This site on a DUF2277 domain-containing protein from Nocardia posed a mixed chemical problem. A binder had to accommodate charged and polar side chains on the helices, along with proline-rich loops offering nonpolar surface and exposed backbone.

Target sequence: MSSNITLLRGLEPAPTEQEIYAAALQYVRTVGGVSGLSSTTKAAVDKAVNAIAAATTQLLADLPDVRVAPATTEPPPPRDRAVAEAE

Starting nanobody (VHH): QVQLVESGGGLVQAGGSLRLSCAASGFTSSIFRSGWYRQAPGKEREFVAAIYTDDGSTYYADSVKGRFTISRDNAKNTVYLQMNSLKPEDTAVYYCAVLALVDVEYGKLEWYWGQGTQVTVSS

Predicted structure:
């Protein structure tokens, strides 16, 4: 089961702050193994996500511009019913 | 269940016009951007046009600027591509695509693609 973080470099138009934040959150939740958020855990997660999102924004600004169709390396996912031959 | 359904493709003479539609259904979370891509036989899928959901800003590949217009009807959750002054080199399968936040708690972004609609421009 794939849980890949979505490639943002090369998107046309450029990735938004919300898209970058989402990618950072996915990274932090995955690496941190955080399944539920207490007030303490949420504070740590929020701090980490904000720092990583800021770093990611700077990374994408510093990298050379490319035009890549990021989804072209994966075929459109079939619906579950398109794969089901169970009957 | 999330679905994208394209329509409006067909056969048209050079200089003609077509309007593609992409109806999105099953999205209960945010669509961050919608766009159109195309793929001619033997070529890689290429970007055509995109629209940001938040501010409606539009972007176009150089090869279609001035001829194609992307727009969005938020009430119908539908994206359109108006294609004018069509050329034989516009012949391709046109795909609608959206980038959506599908799991808010985990920050999961996913691309969704339609099945494609054929556009054929005869000389």
């Amino acid at each position: 089961m794939s849980s890949n973080i979505t490639l943002l470099r090369g998107l046309e138009p450029a990735p938004t702050e919300q898209e970058i934040y989402a990618a950072a959150l996915q990274y932090v939740r995955t690496v941190g193994g955080v399944s539920g958020l207490s007030s303490t855990t949420k504070a740590a997660v929020d701090k980490a996500v904000n720092a990583i999102a800021a770093a990611t924004t700077q990374l994408l600004a510093d990298l050379p511009d490319v035009r890549v169709a990021p989804a072209t390396t994966e075929p459109p996912p079939p619906r579950d019913r398109a794969v089901a031959e169970a009957e | 269940q999330v679905q994208l359904v394209e329509s409006g493709g067909g056969l048209v003479q050079a200089g003609g016009s077509l309007r593609l539609s992409c109806a999105a259904s099953g999205f209960t979370s945010s669509i961050f951007r919608s766009g159109w891509y195309r793929q001619a036989p033997g070529k890689e899928r290429e970007f055509v046009a995109a629209i940001y959901t938040d501010d409606g800003s539009t972007y176009y590949a150089d090869s279609v600027k001035g001829r194609f217009t992307i727009s969005r009807d938020n009430a119908k959750n539908t994206v359109y591509l108006q294609m004018n002054s069509l050329k034989p080199e516009d012949t391709a399968v046109y795909y609608c695509a959206v980038l959506a936040l599908v799991d808010v708690e985990y920050g999961k972004l996913e691309w969704y693609w339609g099945q494609g609609t054929q556009v054929t421009v005869s000389s």

All structures and binding outcomes here came from prediction, not measurement. Numbering ran sequentially along each chain, without an antibody scheme. Each trial made replacements in the template, the best design up to that point.

## Trial 1: position 54

D to R at position 54 replaced a CDR2 aspartate that grazed target Q18. Predicted binding was about the same. The longer arginine lay against Q18 without evident benefit, and it was not kept.

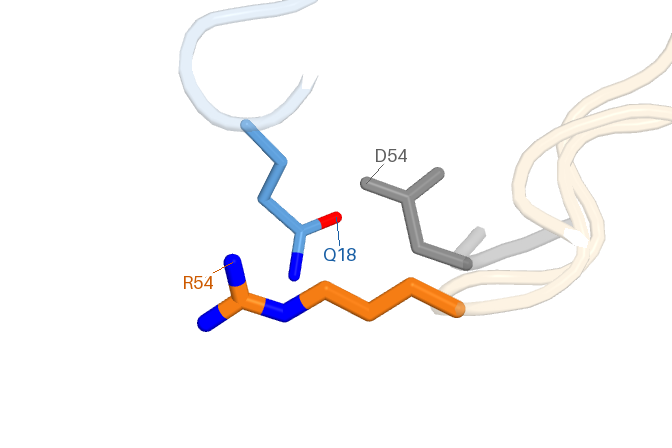
D to R at position 54 near target Q18, with the old side chain gray, the new one orange and target residues blue. The close-ups each come from a single predicted structure, whose polar contacts are dashed; the text follows the consensus of the predictions, so the two can differ.

## Trial 2: positions 59 and 108

Y to M at position 59 (CDR2) came with K to Q at position 108 (CDR3). The tyrosine had rested on target P13, while the lysine skimmed target S2 and Q26. The variant was expected to be a weaker binder. It had no reliable pose, and the effects of losing the ring and the charge could not be separated.

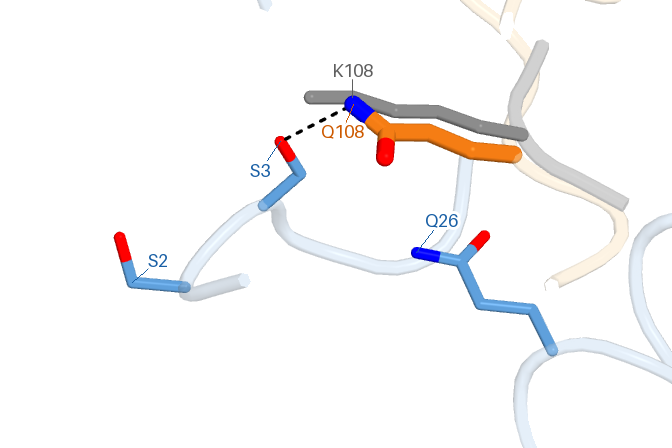
K to Q at position 108, with target S2, S3 and Q26.

## Trial 3: positions 33 and 109

This trial paired R to T at position 33 (CDR1) with L to I at position 109 (CDR3). The arginine touched target L11 and P13, hydrogen-bonded to the backbone of P13 and A14, and formed a salt bridge with E19. The leucine touched target E19 and A22, and its backbone bonded to T6. Together they were computed to be unfavorable. No dependable pose emerged. Short, neutral threonine probably could not sustain the arginine's network, though isoleucine may also have contributed.

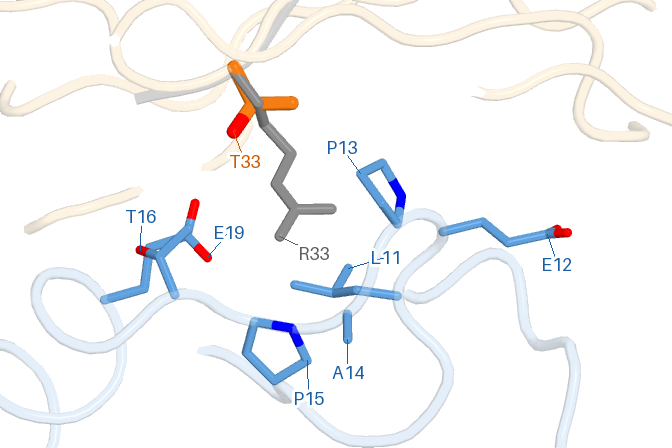
R to T at position 33, overlaid on the template's pose, with target L11, P13, A14 and E19.

## Trial 4: positions 33 and 99

R to M at position 33 and L to N at position 99 (CDR3) changed two residues contacting target E19. A weaker binder was expected, and its placement was uncertain. Methionine lacked arginine's charge and asparagine lacked leucine's nonpolar bulk, so either could have been responsible.

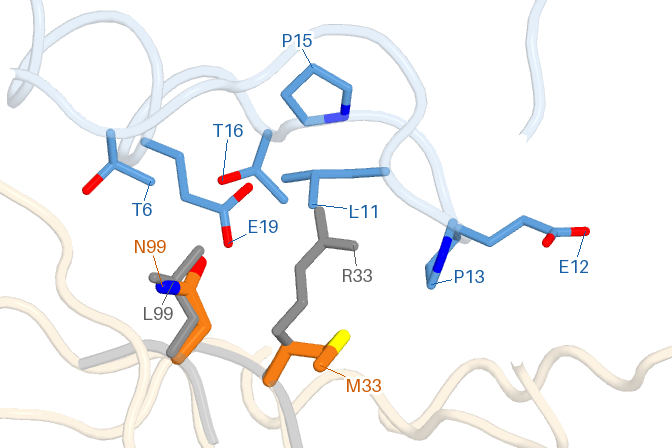
R to M at position 33 and L to N at position 99, overlaid on the template's pose, with target L11, P13 and E19.

## Trial 5: position 99

L to H at position 99 exchanged the leucine against target E19 for a polar ring. This was computed to be unfavorable. With no trustworthy pose, a poor fit in leucine's space was only an inference.

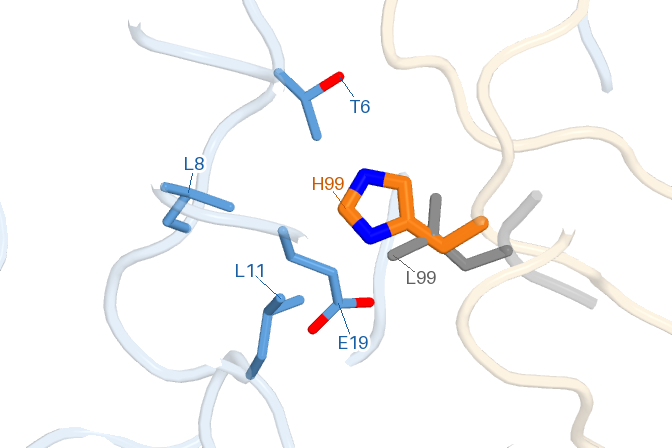
L to H at position 99, with target T6, L8, L11 and E19.

## Trial 6: position 59

Y to F at position 59 removed the hydroxyl from the ring on target P13. Expected binding hardly changed, and the template stood. Phenylalanine still covered P13, suggesting the hydroxyl was dispensable, and binder K108 settled against target Q26.

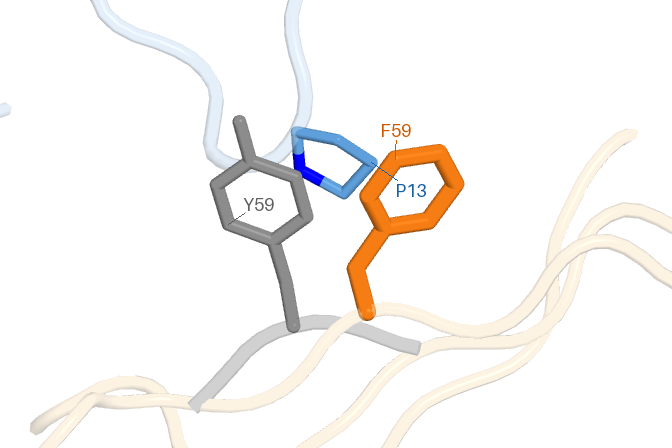
Y to F at position 59, with target P13.

## Trial 7: positions 33 and 59

R to T at position 33 and Y to V at position 59 shortened two side chains touching target P13. The pair was computed to be unfavorable and could not be placed with confidence. Loss of the arginine's polar bonds was a plausible cause, but was not isolated.

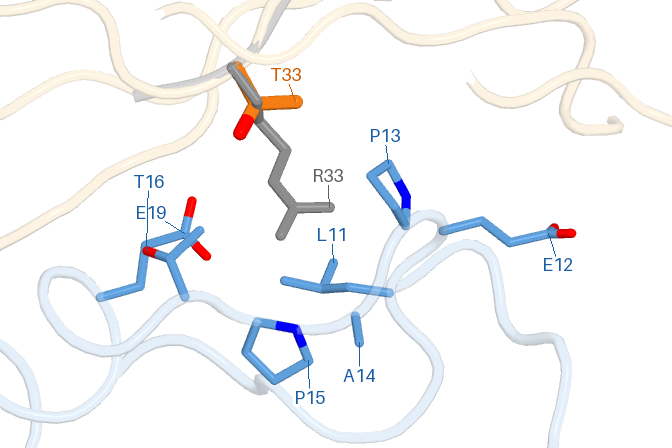
R to T at position 33, overlaid on the template's pose, with target P13, A14 and E19.

## Trial 8: position 99

L to I at position 99 moved the branch point of the side chain against target E19. The result was expected to be a weaker binder, with no credible pose. Since the two residues were isomers, shape probably mattered beyond hydrophobicity.

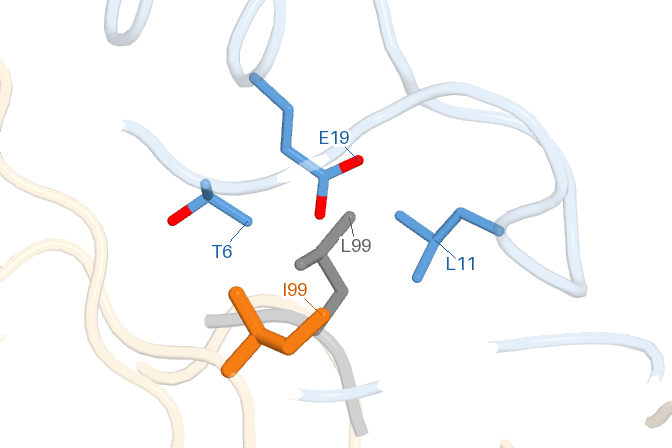
L to I at position 99, with target T6, L11 and E19.

## Trial 9: position 99

L to Y at position 99 put a large aromatic in place of the leucine on target E19. It was computed to be unfavorable. The pose was again unresolved. Polar, isomeric and larger replacements had all lost ground, suggesting a space closely matched to leucine.

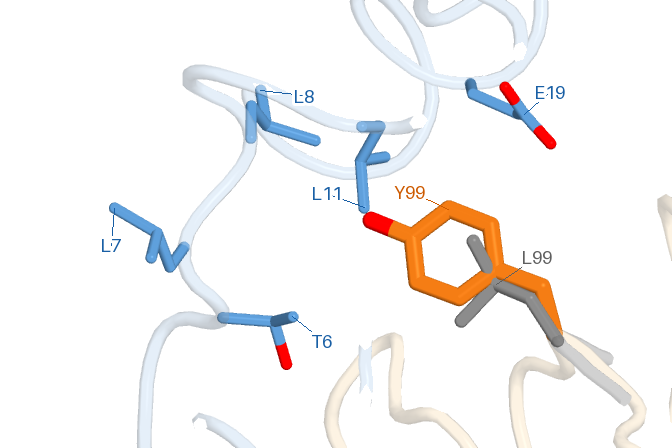
L to Y at position 99, with target T6, L8, L11 and E19.

## Trial 10: position 106

Y to G at position 106 removed a CDR3 ring that lay against target R29, at a residue sharing a backbone hydrogen bond with target Q26. The computed effect was roughly neutral, so tyrosine stayed. Glycine only brushed those residues, but the pose shifted. Binder F32 reached target A22, binder W113 reached target T73, and the backbone of binder L109 bonded to target Q26, perhaps compensating.

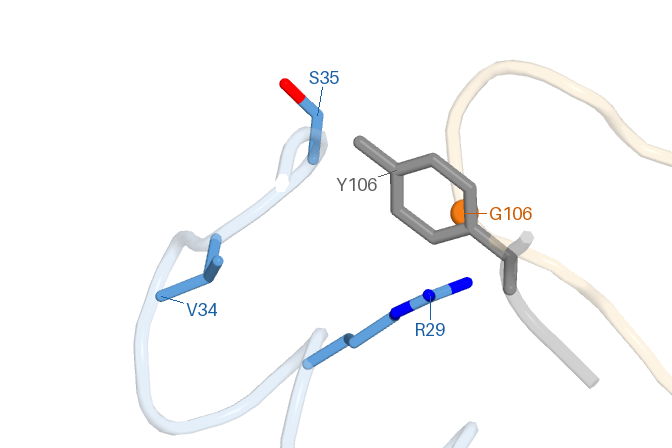
Y to G at position 106, with target R29, V34 and S35.

## Trial 11: position 52

Y to V at position 52 replaced a CDR2 tyrosine that touched target P13 and T16 and hydrogen-bonded to the A14 backbone. This variant was expected to be a stronger binder and became the template. Valine kept only the P13 contact. The pose moved, bringing binder F32 and L101 onto target A22 and breaking binder Y106's backbone bond to target Q26. The smaller side chain may have allowed better seating overall.

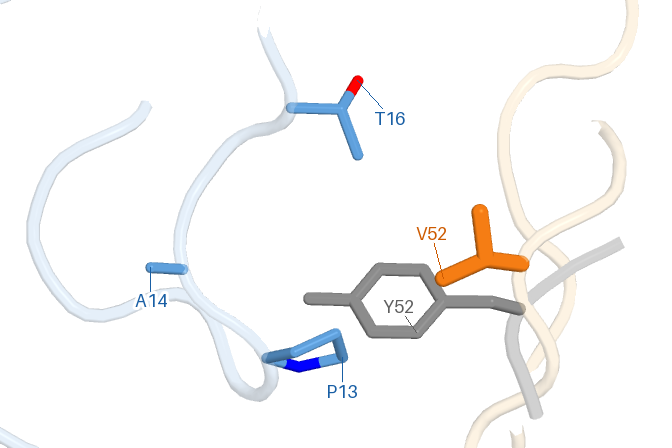
Y to V at position 52, with target P13, A14 and T16.

## Trial 12: position 106

Y to W at position 106 enlarged a ring that now rested on target S35. Predicted binding stayed level, and the replacement was not adopted. Tryptophan met target R29 and restored the backbone bond to Q26. Possibly offsetting this, binder F32 and L101 left target A22, and binder D54 lost a hydrogen bond to target Q18.

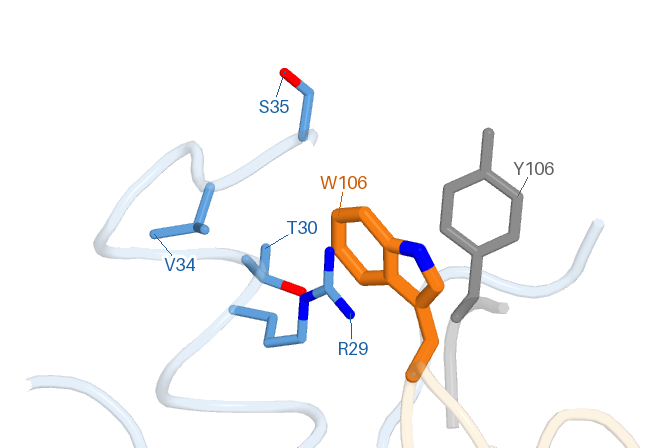
Y to W at position 106, with target R29, V34 and S35.

## Trial 13: positions 33 and 108

R to T at position 33 accompanied K to T at position 108, removing the salt bridge to target E19 and a lysine lying against target Q26. A much weaker binder was expected. No convincing pose remained. Suspicion again fell on losing the arginine, although the lysine's share was unknown.

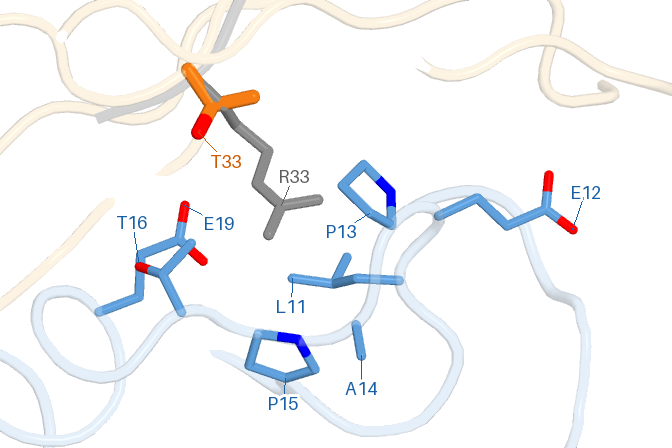
R to T at position 33, overlaid on the template's pose, with target P13, A14 and E19.

## Trial 14: positions 54 and 106

D to R at position 54 was combined with Y to W at position 106. The aspartate had hydrogen-bonded to target Q18, and the tyrosine had touched target S35. The combination was computed to be favorable, and both were carried forward. Arginine lay along Q18, while tryptophan covered target R29 and V34 and bonded backbone to backbone with Q26. Binder F32 and L101 left target A22. Each replacement had been neutral alone, albeit arginine on an older template, so the gain may have needed both.

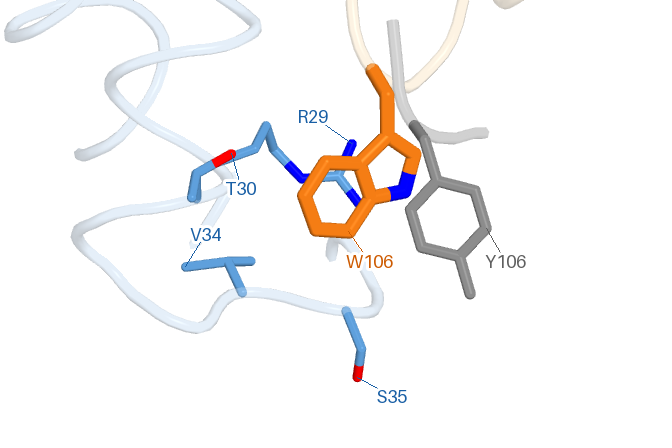
Y to W at position 106, with target R29, T30, V34 and S35.

## Trial 15: position 59

Y to V at position 59 took the ring off target P13. It was computed to make little difference and was not retained. Valine touched target E12 and P13, and binder V52 gained P13, while binder R33 lost its P13 contact and its bond to the E12 backbone. A ring seemed unnecessary here.

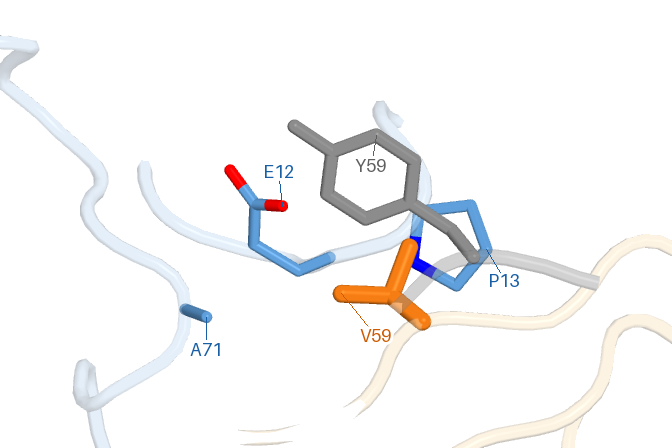
Y to V at position 59, with target E12, P13 and A71.

## Trial 16: positions 52 and 104

V to I at position 52 came with V to P at position 104 (CDR3). The first valine touched target T16, and the second just reached target L25. The variant was expected to be a stronger binder and became the template. Isoleucine spanned target P13 and T16, while proline remained marginal to L25. Fuller packing, a stiffer loop or both could have helped.

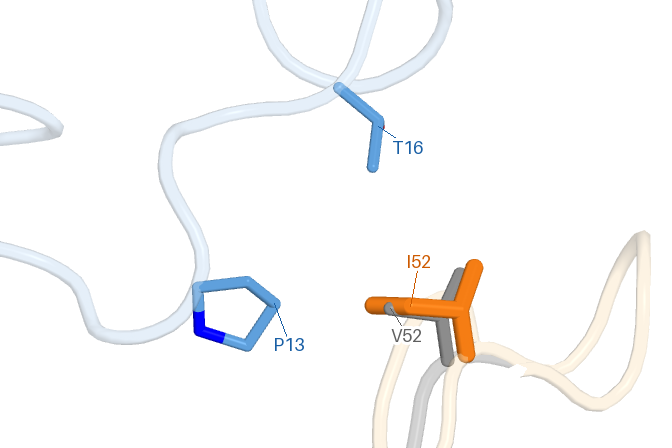
V to I at position 52, with target P13 and T16.

## Trial 17: position 33

R to K at position 33 kept the charge of the residue that paired with target E19 and bonded to the backbone of E12, P13 and A14. This was computed to be strongly unfavorable, leaving no reliable pose. Charge alone appeared insufficient, probably because lysine could not reproduce the guanidinium group's spread of hydrogen bonds.

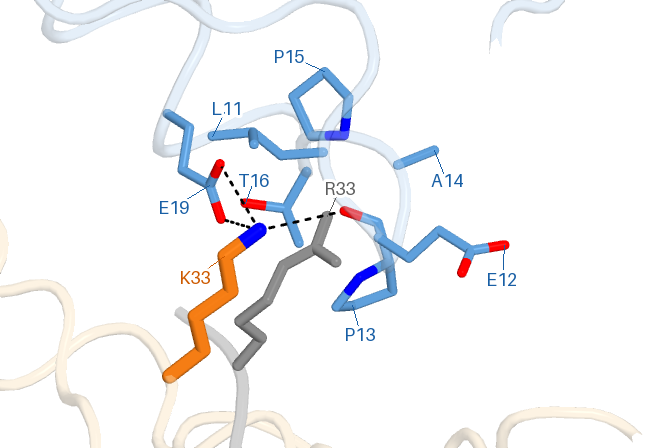
R to K at position 33, with target E12, P13, A14 and E19.

## Trial 18: position 111

W to L at position 111 shrank a CDR3 residue touching target L11 and P70. The expectation was a weaker binder. Leucine met target A71 and T73 instead. Binder framework residues Y37 and W113 lost target P70, and W113 also lost T72, suggesting that the indole had helped position this target loop.

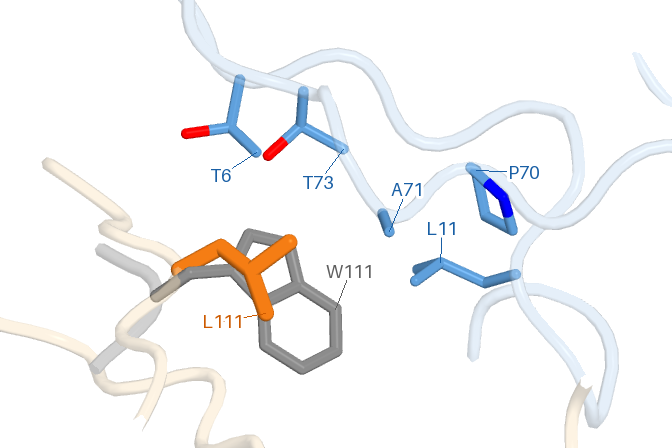
W to L at position 111, with target L11, P70, A71 and T73.

## Trial 19: position 32

F to W at position 32 enlarged the CDR1 ring against target Q18 and E19. The replacement was computed to be unfavorable. Tryptophan added target A22, but binder W113 lost target T72 and its hydrogen bond to the A71 backbone. The extra bulk may have disturbed the fit elsewhere.

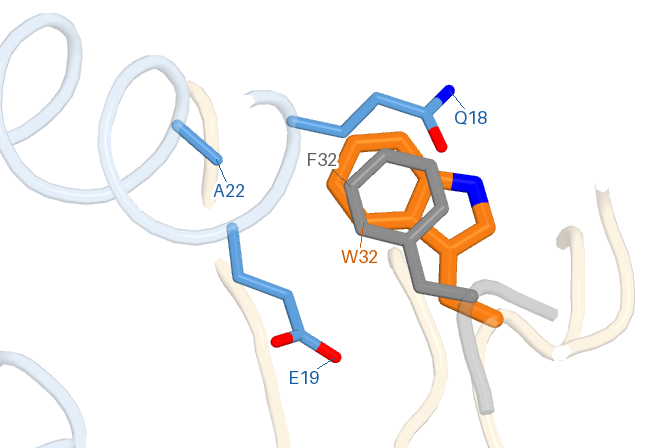
F to W at position 32, with target Q18, E19 and A22.

## What the target wanted

The best design came from trial 16 and carried I52, R54, P104 and W106. It was expected to be a much stronger binder than the start, with moderate confidence in its modelled interface.

Final sequence: QVQLVESGGGLVQAGGSLRLSCAASGFTSSIFRSGWYRQAPGKEREFVAAIITRDGSTYYADSVKGRFTISRDNAKNTVYLQMNSLKPEDTAVYYCAVLALVDPEWGKLEWYWGQGTQVTVSS

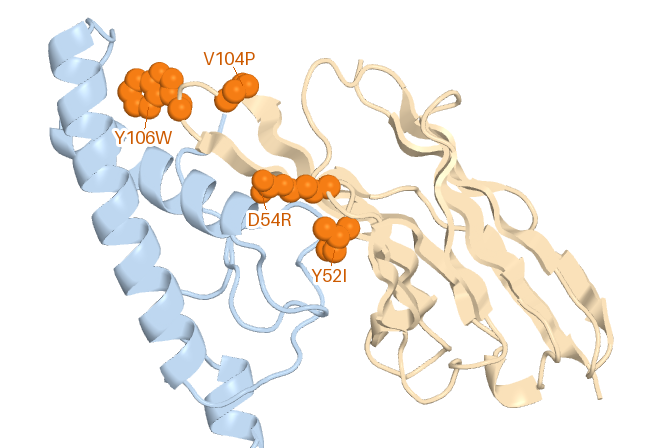
The final complex, with the target pale blue, the binder pale orange and side chains differing from the start as orange spheres.

The predictions favored an interface centered on target E19 and the neighboring loop, with binder R33 bonding to both and binder L99 fitted against E19. They favored binder W111 on target L11 and P70, and a phenylalanine-sized ring at binder position 32. Gains came with a branched aliphatic residue at position 52, latterly isoleucine alongside P104, and with R54 and W106 together, facing target Q18 and R29 respectively. Binder position 59 tolerated phenylalanine or valine. The changes to avoid were replacing binder R33 or L99, even conservatively, shrinking W111 and enlarging F32.